# Nanobody swaps against a WXG100 helical face: what each loop position contributed

Target, a WXG100 family type VII secretion protein from Lachnospiraceae (perhaps one domain of it): MGGELNINYTDLLEKSDIAENYCADLRKNMGCLYDAVNKLNGGWESPSKEEFVKVFREDFKKLEMMAENMIKISGCIRYAIDAYQKTERQVSNFIDEM

Starting binder, a nanobody of 121 residues: EVQLVESGGGLVQAGGSLRLSCAASGRLFSIYNMGWFRQAPGKERTFVARIISYNDSTYYADSVKGRFTISRDNAKNTVYLQMNSLKPEDTAIYYCAAKLSYEPDDPFDYWGQGTQVTVSS

The predicted pose of the binder on its target:
Amino acid sequence: MGGELNINYTDLLEKSDIAENYCADLRKNMGCLYDAVNKLNGGWESPSKEEFVKVFREDFKKLEMMAENMIKISGCIRYAIDAYQKTERQVSNFIDEM
Amino acid sequence: EVQLVESGGGLVQAGGSLRLSCAASGRLFSIYNMGWFRQAPGKERTFVARIISYNDSTYYADSVKGRFTISRDNAKNTVYLQMNSLKPEDTAIYYCAAKLSYEPDDPFDYWGQGTQVTVSS
Repeated sequence: MGGELNINYTDLLEKSDIAENYCADLRKNMGCLYDAVNKLNGGWESPSKEEFVKVFREDFKKLEMMAENMIKISGCIRYAIDAYQKTERQVSNFIDEM
Repeated sequence: EVQLVESGGGLVQAGGSLRLSCAASGRLFSIYNMGWFRQAPGKERTFVARIISYNDSTYYADSVKGRFTISRDNAKNTVYLQMNSLKPEDTAIYYCAAKLSYEPDDPFDYWGQGTQVTVSS
């Protein structure tokens, strides 16, 4: 059981770093989009504008929540890796003390 | 989640300068919109300054515009408030705050414990 299960912590941490970088890029693009829509709102006079801005703001809030959840997932992965490494050290120390 | 710790407060003479620091713990500091607020004795907490994560745009309360400067150093996970031309009215506990929301009116989600700034005449 234990001897056949290997966890490549380095690969998992690398994947987590990549995901966090994508999240940071997504957030930058979200900021640019937010500003662009606000500028459009200020220059657009149409009965359709208010509904467009309303729908945009609702969808933008959902996008913010998704980005926040991606950050939480990355944190959970790092926490799990730390917990596994701590457990492995404890087991190794016990065996060595036998 | 992010934890915030302010420092650099103290006693200063009117007309003087002081620089507050806010050290942030946690990952992805660079994506957080950061702000400074202050609370004078017996008053409500009020907005001082804000810096936006995606382009470092800054916003200030009218009472501090031209005297205070907010900045950030993402490599050090730190936000600063440079306070120049200090007045007795600037006496307050200064709080660092963080949020992910780009909406100006949405509340800040994370707060520090505050640092006391006292300006004597």

Numbering is sequential along each chain, so the nanobody numbers won't match the usual antibody schemes. All structures and binding outcomes here came from a prediction model; nothing was measured in a laboratory.

The site was a helical face of the target with charges of both signs around greasy patches. Target Arg27, Lys28, Arg57 and Lys61 supplied positive charge, target Asp17, Glu20, Glu64 and Glu68 negative charge, and target Ala24, Met30, Tyr34, Phe60 and Ile71 the surfaces to pack against. Both chains have an Arg27, so watch which one is meant.

In the starting model, CDR1 placed the binder's Arg27 in salt bridges with target Asp17 and Glu20, while binder Leu28 and Ile31 lay on target Ile71. From CDR2, binder Tyr54 hydrogen-bonded to target Asp35. CDR3 did the most: Leu100 and Tyr102 covered target Arg27, Glu103 paired with target Arg57, and Asp106 paired with target Lys61.

## The CDR3 tip over the target's Arg27

Trial 1 put three swaps into the starting design, the first baseline: S53R in CDR2, plus L100I and D106M in CDR3. Toward the target, the variant was predicted to be much the weaker binder, so the baseline stayed. Ser53 had only grazed target Arg27, Leu100 had touched target Arg27 and Glu68, and Asp106 had held target Lys61 in a salt bridge. The model gave no trustworthy placement for the variant, so there were no new contacts to compare. Losing the negative charge opposite Lys61 may have hurt, but the three swaps can't be separated.

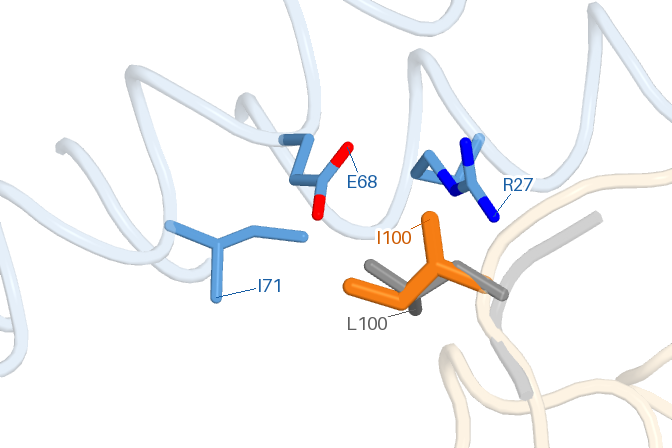
Close-up of L100I with the target's Arg27, Glu68 and Ile71; old side chain gray, new one orange, target residues blue. Dashes in these pictures mark polar contacts in a single prediction; only those that persist from model to model count as bonds in the text.

Trial 2 combined L100I, Y102L and D109A, all in CDR3. In this model, the trio appeared to leave the binder about as good at binding the target as before, and the baseline was kept. Ile100 kept its backbone hydrogen bond to target Arg27 and added contact with target Glu64. Leu102 lost the tyrosine's hydrogen bond to the backbone of target Arg27 and its contact with Met30 and Gly31, but still covered target Tyr34 and Phe60. Position 109 had no steady contact either way. New hydrogen bonds from binder Tyr32 and Tyr110 to target Glu68 may have offset the losses.

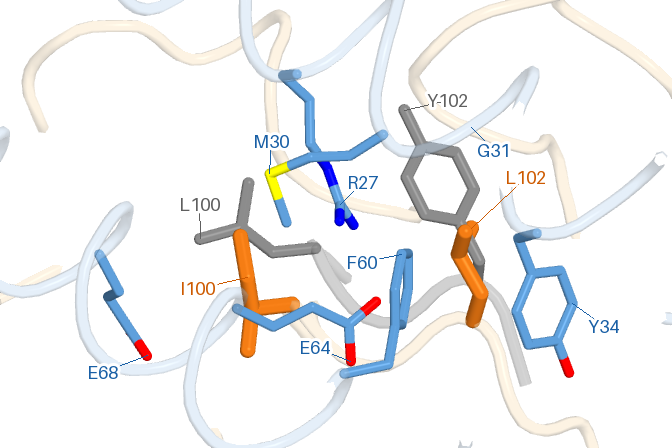
Close-up of Y102L and L100I with the target's Arg27, Met30, Gly31, Tyr34, Phe60, Glu64 and Glu68.

Trial 3 was a single swap, L100S. Expected effect on affinity: about none, so it was not carried forward. Leucine had packed against target Arg27 and Glu68; serine gave up that packing for a hydrogen bond to Glu68, while the backbone hydrogen bond to target Arg27 survived. Elsewhere, the binder's Arg27 lost its salt bridge with target Asp17. One inference is that a small polar side chain could roughly replace leucine here because Glu68 offered it a polar partner.

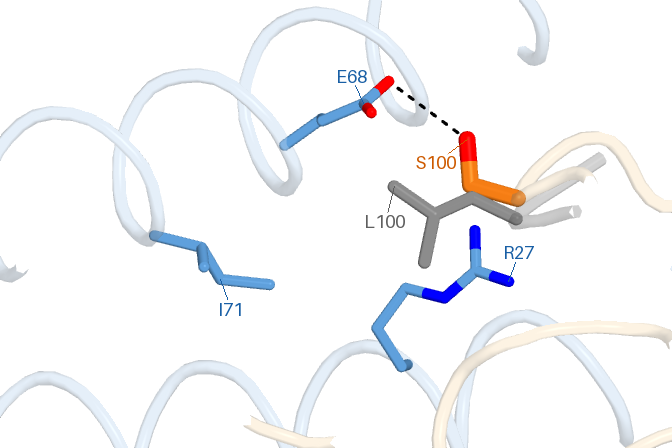
Close-up of L100S with the target's Arg27, Glu68 and Ile71.

Trial 4 changed the next residue along, S101G. Toward the target, this variant was predicted to be the stronger binder, by a plain margin, and it became the new baseline. Ser101 had only skimmed target Lys61 and Glu64, and Gly101 skimmed Glu64 alone. The changes elsewhere were mixed: binder Asn55 gained a hydrogen bond to target Asp35, while the backbone hydrogen bond from Tyr102 to target Glu64 was lost. These contacts don't clearly explain the gain.

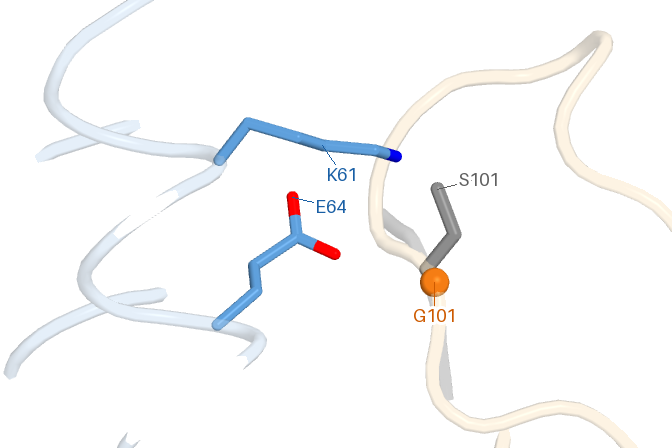
Close-up of S101G with the target's Lys61 and Glu64.

Trial 5 made the swap Y102F in that baseline. In this model, it appeared to leave the binder neither clearly better nor worse at binding the target, so Tyr102 stayed. The only listed change was the loss of the side chain's hydrogen bond to the backbone of target Arg27. Phe102 still covered target Arg27, Met30, Gly31, Tyr34, Phe60 and Glu64. The aromatic ring probably mattered more here than the hydroxyl.

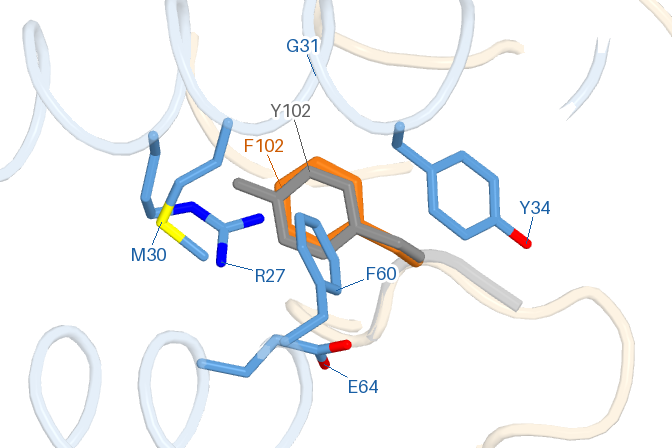
Close-up of Y102F with the target's Arg27, Met30, Gly31, Tyr34, Phe60 and Glu64.

## CDR1 and the acidic end of CDR3

Trial 6 combined L28T in CDR1, N55S in CDR2 and Y102L in CDR3. Predicted effect on affinity: strongly detrimental, and the baseline was unchanged. Leu28 had packed on target Glu20 and Ile71, Asn55 had hydrogen-bonded to target Asp35, and Tyr102 had covered the patch around target Arg27 and Phe60. The variant had no reliable modelled placement. Y102L had been tolerated in another combination, so it can't simply be blamed; threonine's smaller greasy surface at 28 is another candidate.

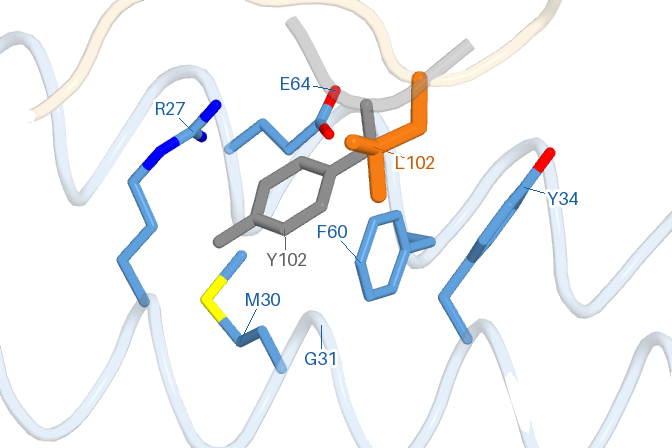
Close-up of Y102L with the target's Arg27, Met30, Gly31, Tyr34, Phe60 and Glu64.

Trial 7 trimmed a CDR1 side chain with I31V. Toward the target, the variant was predicted to be neither stronger nor weaker to any clear degree, and Ile31 remained. Valine kept the contacts with target Ala24 and Arg27 and the backbone hydrogen bond to Arg27, but no longer reached target Ile71. Binder Leu100 picked up contact with Ile71 instead, which may be why the smaller side chain cost little.

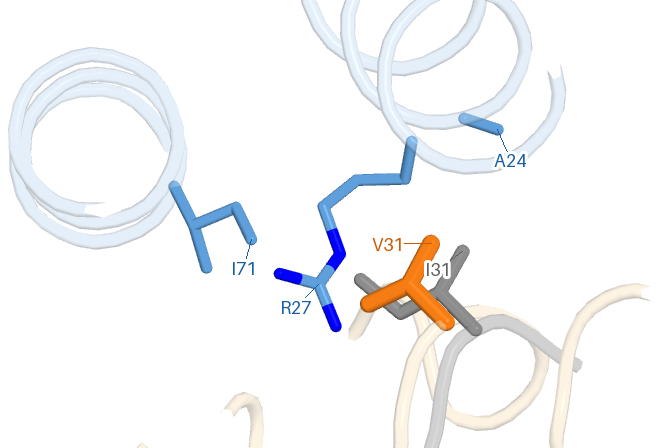
Close-up of I31V with the target's Ala24, Arg27 and Ile71.

Trial 8 tested the far end of CDR3 with D106G alone. In this model, it appeared to leave the binder far worse at binding the target, so Asp106 was kept. The aspartate had formed a salt bridge with target Lys61, despite sitting near the like-charged Glu64. Glycine has no side chain to make that pairing, and the model lost confidence in the whole placement. The missing negative charge is the likeliest reason.

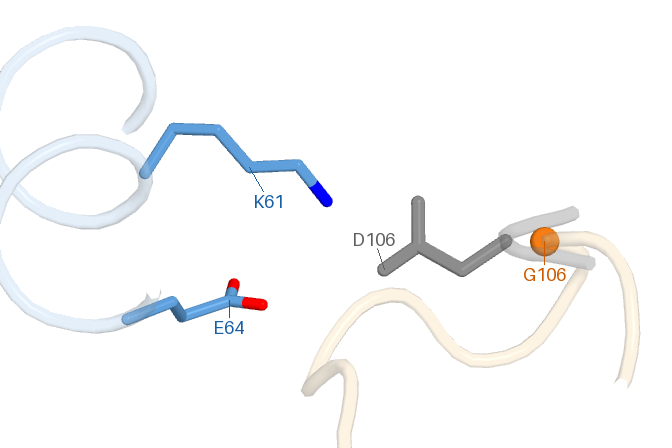
Close-up of D106G, the variant laid onto the earlier design's pose, with the target's Lys61 and Glu64.

Trial 9 combined N33D in CDR1 with L100Y and Y102F in CDR3. Predicted effect on affinity: beneficial, by a plain margin, and all three swaps were carried into the new baseline. Asn33 had no steady contact, whereas Asp33 formed a salt bridge with target Arg27. Tyr100 kept leucine's contacts and extended them to target Glu64, Ala67 and Ile71. Phe102 held its patch and gained a backbone hydrogen bond to Glu64. Binder Ser53 also gained a hydrogen bond to target Arg27. The added charge pairing and larger aromatic surface both suited this site, but the trial alone can't share out the credit.

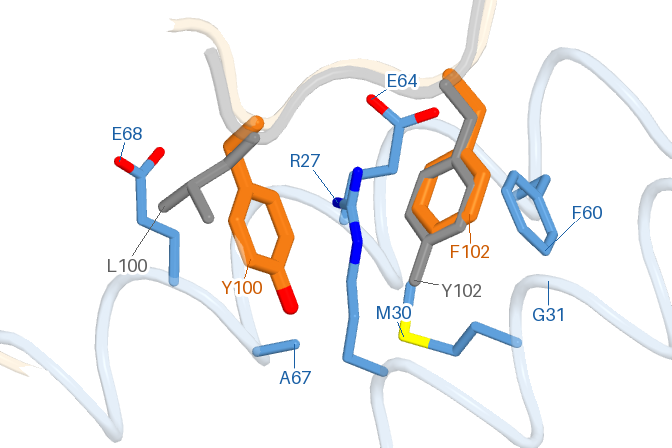
Close-up of Y102F and L100Y with the target's Arg27, Met30, Gly31, Phe60, Glu64, Ala67 and Glu68.

## Around the target's Arg27, Glu68 and Arg57

Trial 10 combined I31P in CDR1 with Y100L and E103R in CDR3. Toward the target, this variant was predicted to be much the weaker binder, and the baseline held. Ile31 had sat on target Ala24, Arg27 and Ile71, Tyr100 had spanned target Arg27 to Ile71, and Glu103 had paired with target Arg57 and hydrogen-bonded to target Tyr34. No dependable placement emerged for the variant. E103R set a positive charge opposite Arg57, a plausible problem, though the trial doesn't isolate it.

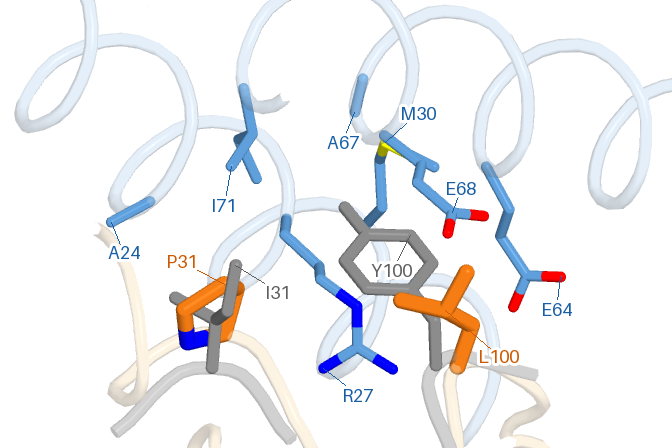
Close-up of Y100L and I31P with the target's Ala24, Arg27, Met30, Glu64, Ala67, Glu68 and Ile71.

Trial 11 was F108Y, late in CDR3. In this model, it appeared to leave the binder no better or worse at binding the target, give or take a little, and Phe108 stayed. Neither side chain had a steady target contact. Binder Tyr110 lost its hydrogen bond to target Glu68, apparently at little cost. With position 108 away from the target, a small effect is unsurprising.

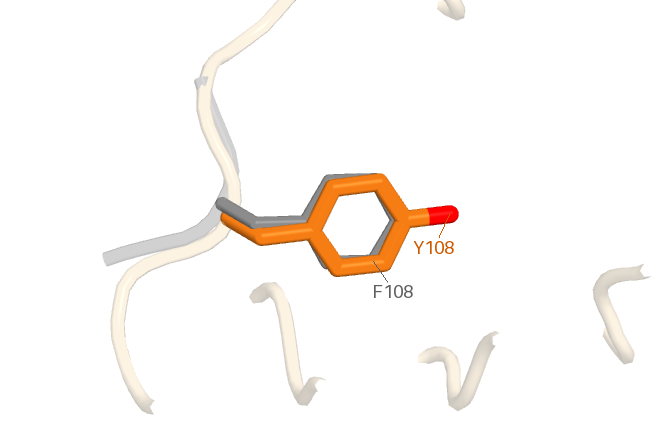
Close-up of F108Y, with no target residue close enough to be drawn.

Trial 12 was Y32R in CDR1. Expected effect on affinity: strongly detrimental, so Tyr32 was kept. Tyr32 had hydrogen-bonded to target Glu68. Arginine's positive charge might have been expected to suit that glutamate, yet the model found no convincing placement. With no variant contacts to compare, the reason stays open.

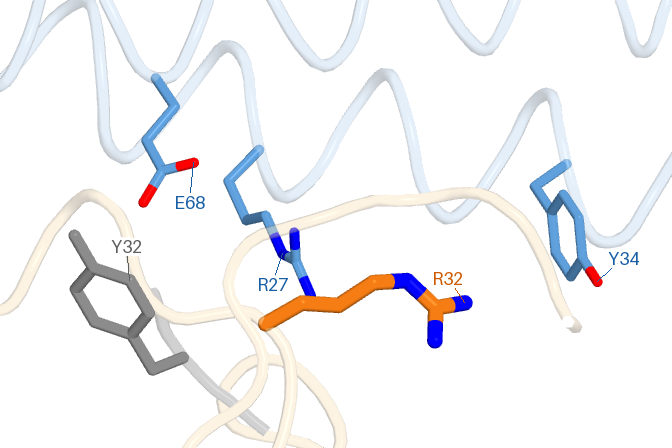
Close-up of Y32R, the variant laid onto the earlier design's pose, with the target's Arg27, Tyr34 and Glu68.

Trial 13 combined L28M and D33R in CDR1 with D106I in CDR3. Toward the target, the trio was predicted to be by far the weaker binder, and none of it was kept. Leu28 had packed on target Glu20 and Ile71, Asp33 had paired with target Arg27, and Asp106 with target Lys61. The variant could not be placed with confidence. Two negative charges facing positive target residues were removed, one of them reversed, which probably hurt; L28M can't be judged from this.

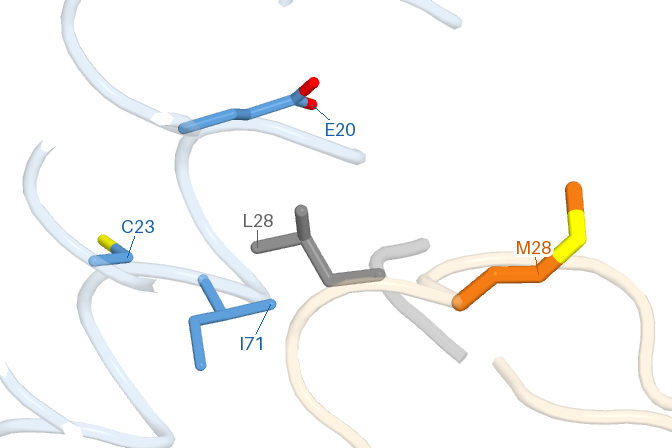
Close-up of L28M, the variant laid onto the earlier design's pose, with the target's Glu20, Cys23 and Ile71.

Trial 14 tested position 103 alone with E103V. In this model, it appeared to leave the binder far worse at binding the target, so Glu103 remained. The glutamate had formed a salt bridge with target Arg57 and both hydrogen-bonded to and packed on target Tyr34. Valine is uncharged and can make neither polar contact through its side chain, a likely reason that the modelled placement became unreliable.

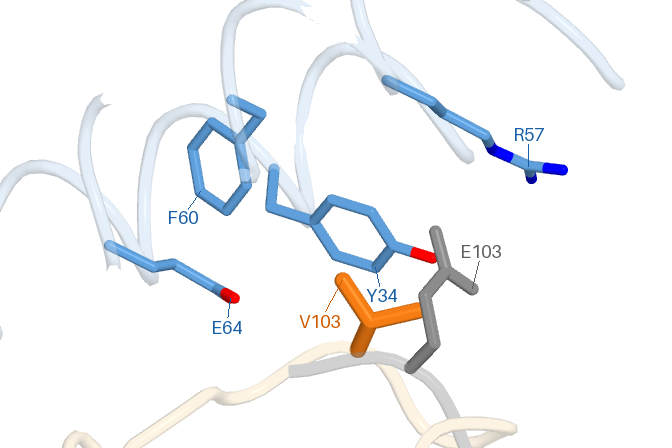
Close-up of E103V with the target's Tyr34, Arg57, Phe60 and Glu64.

Trial 15 returned to the CDR3 tip with Y100R. Predicted effect on affinity: strongly detrimental, and Tyr100 stayed. Arg100 formed a salt bridge with target Glu68 and kept the backbone hydrogen bond to target Arg27, but lost the tyrosine's packing on Arg27, Glu64, Ala67 and Ile71. The Asp33 salt bridge and Ser53 hydrogen bond to target Arg27 vanished too. One new charge pair apparently didn't repay the loss of the broad aromatic contact.

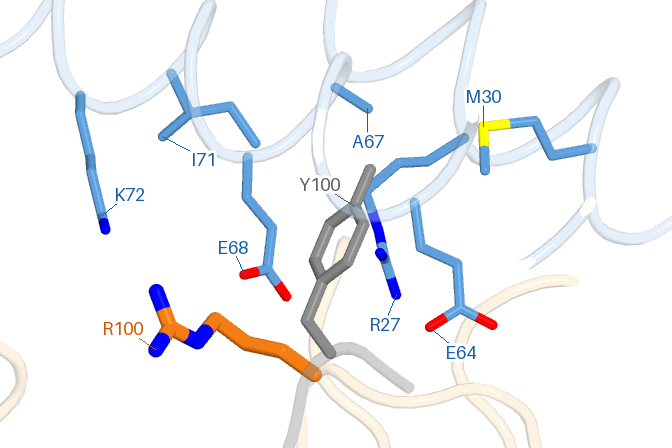
Close-up of Y100R with the target's Arg27, Met30, Glu64, Ala67, Glu68, Ile71 and Lys72.

Trial 16 was Y100L, restoring the starting residue in the current baseline. Toward the target, it was predicted to be much the weaker binder, so the tyrosine was retained. Leu100 kept the backbone hydrogen bond to target Arg27 but packed only on Glu68, and the contacts from Asp33 and Ser53 to target Arg27 disappeared again. This isolated Tyr100 as important to the baseline, probably through its larger aromatic surface.

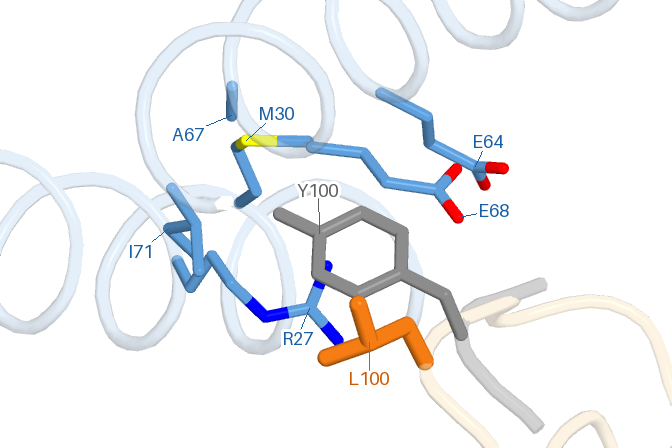
Close-up of Y100L with the target's Arg27, Met30, Glu64, Ala67, Glu68 and Ile71.

## CDR1 beside the rebuilt CDR3 tip

Trial 17 repeated I31V, now alongside Asp33, Tyr100 and Phe102. In this model, it appeared to leave the binder better at binding the target, by a plain margin, and Val31 entered the baseline. As before, valine kept target Ala24 and Arg27 and gave up Ile71. This time binder Leu28 gained contact with target Cys23, and binder Tyr32 packed on target Glu68. Those are modest changes, and they don't fully explain why a formerly neutral swap now helped.

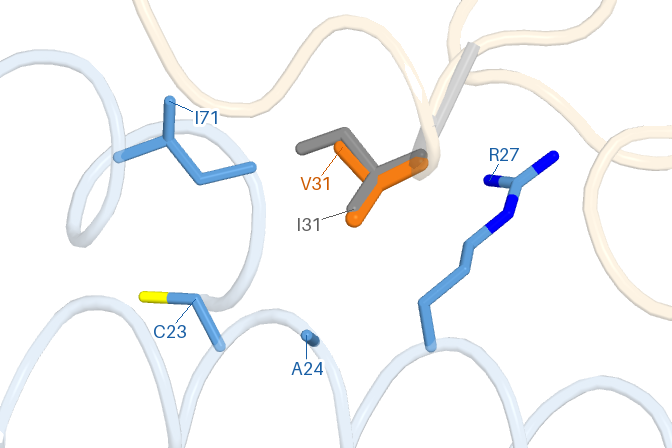
Close-up of I31V with the target's Cys23, Ala24, Arg27 and Ile71.

Trial 18 combined Y100E, G101L and D106G in CDR3. Expected effect on affinity: strongly detrimental, and the baseline stood. The binder settled in a different pose. Glu100 paired with target Lys61 and packed on target Arg57, Leu101 packed on target Tyr34, Arg57 and Phe60, and Gly106 had no steady contact. The new pose had its own charge pair and greasy contacts, yet was still predicted to be far weaker; the swaps can't be ranked individually.

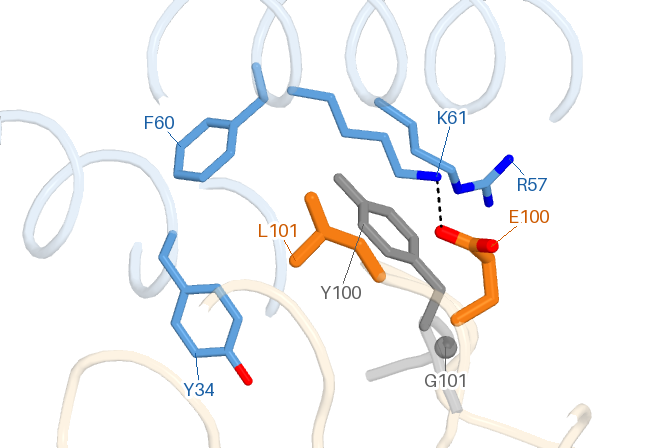
Close-up of Y100E and G101L, the old binder laid onto the new pose, with the target's Tyr34, Arg57, Phe60 and Lys61.

Trial 19 tried Y100R again, this time beside Val31. Toward the target, it was predicted to be the weaker binder, by a plain margin, and Tyr100 stayed. Arg100 kept the backbone hydrogen bond to target Arg27 but packed only on target Glu68, with no salt bridge listed. The Asp33 and Ser53 contacts with target Arg27 were lost, as was the hydrogen bond from binder Tyr110 to Glu68. Losing the aromatic surface again looks like the simplest reason.

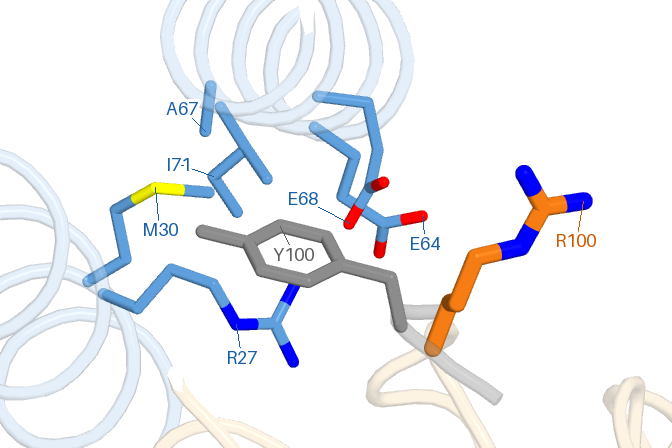
Close-up of Y100R with the target's Arg27, Met30, Glu64, Ala67, Glu68 and Ile71.

The overall best was therefore the baseline from trial 17, carrying I31V, N33D, L100Y, S101G and Y102F. It was predicted to bind far better than the start, with moderate confidence in the modelled interface.

Final binder: EVQLVESGGGLVQAGGSLRLSCAASGRLFSVYDMGWFRQAPGKERTFVARIISYNDSTYYADSVKGRFTISRDNAKNTVYLQMNSLKPEDTAIYYCAAKYGFEPDDPFDYWGQGTQVTVSS

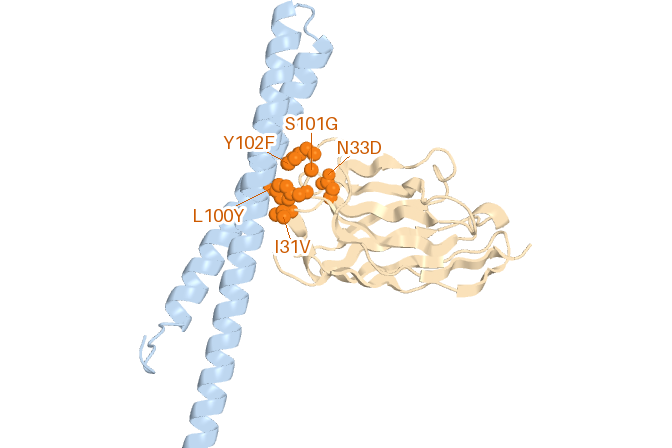
The whole final complex, target pale blue and binder pale orange, with the side chains that differ from the start as orange spheres.

## What this target wants from a binder

The predictions favor a broad aromatic at position 100, over target Arg27, Glu64, Ala67, Glu68 and Ile71. Leucine and arginine both fell behind tyrosine there once the later baseline was in place, although leucine, serine and, in one combination, isoleucine had looked similar earlier. At 102, phenylalanine and tyrosine were about equal when compared directly, while leucine had mixed results in combinations.

They also favor negative charge opposite the target's basic residues. Glu103 facing Arg57 and Asp106 facing Lys61 each had a single swap that was predicted to be very costly, so neutral or positive replacements are best avoided. Asp33 facing target Arg27 fits the same pattern, but N33D was never tested alone.

In CDR1, Tyr32 is worth keeping, and valine at 31 suited the later baseline but made little difference earlier. Glycine at 101 was favored over serine, for reasons the contacts don't show. Leu28 was changed only in combinations that did poorly, so its own value is unsettled. The binder's Arg27 and Tyr54 were never swapped; their salt bridges and hydrogen bond in the model are reasons to leave them alone, not proof that they matter.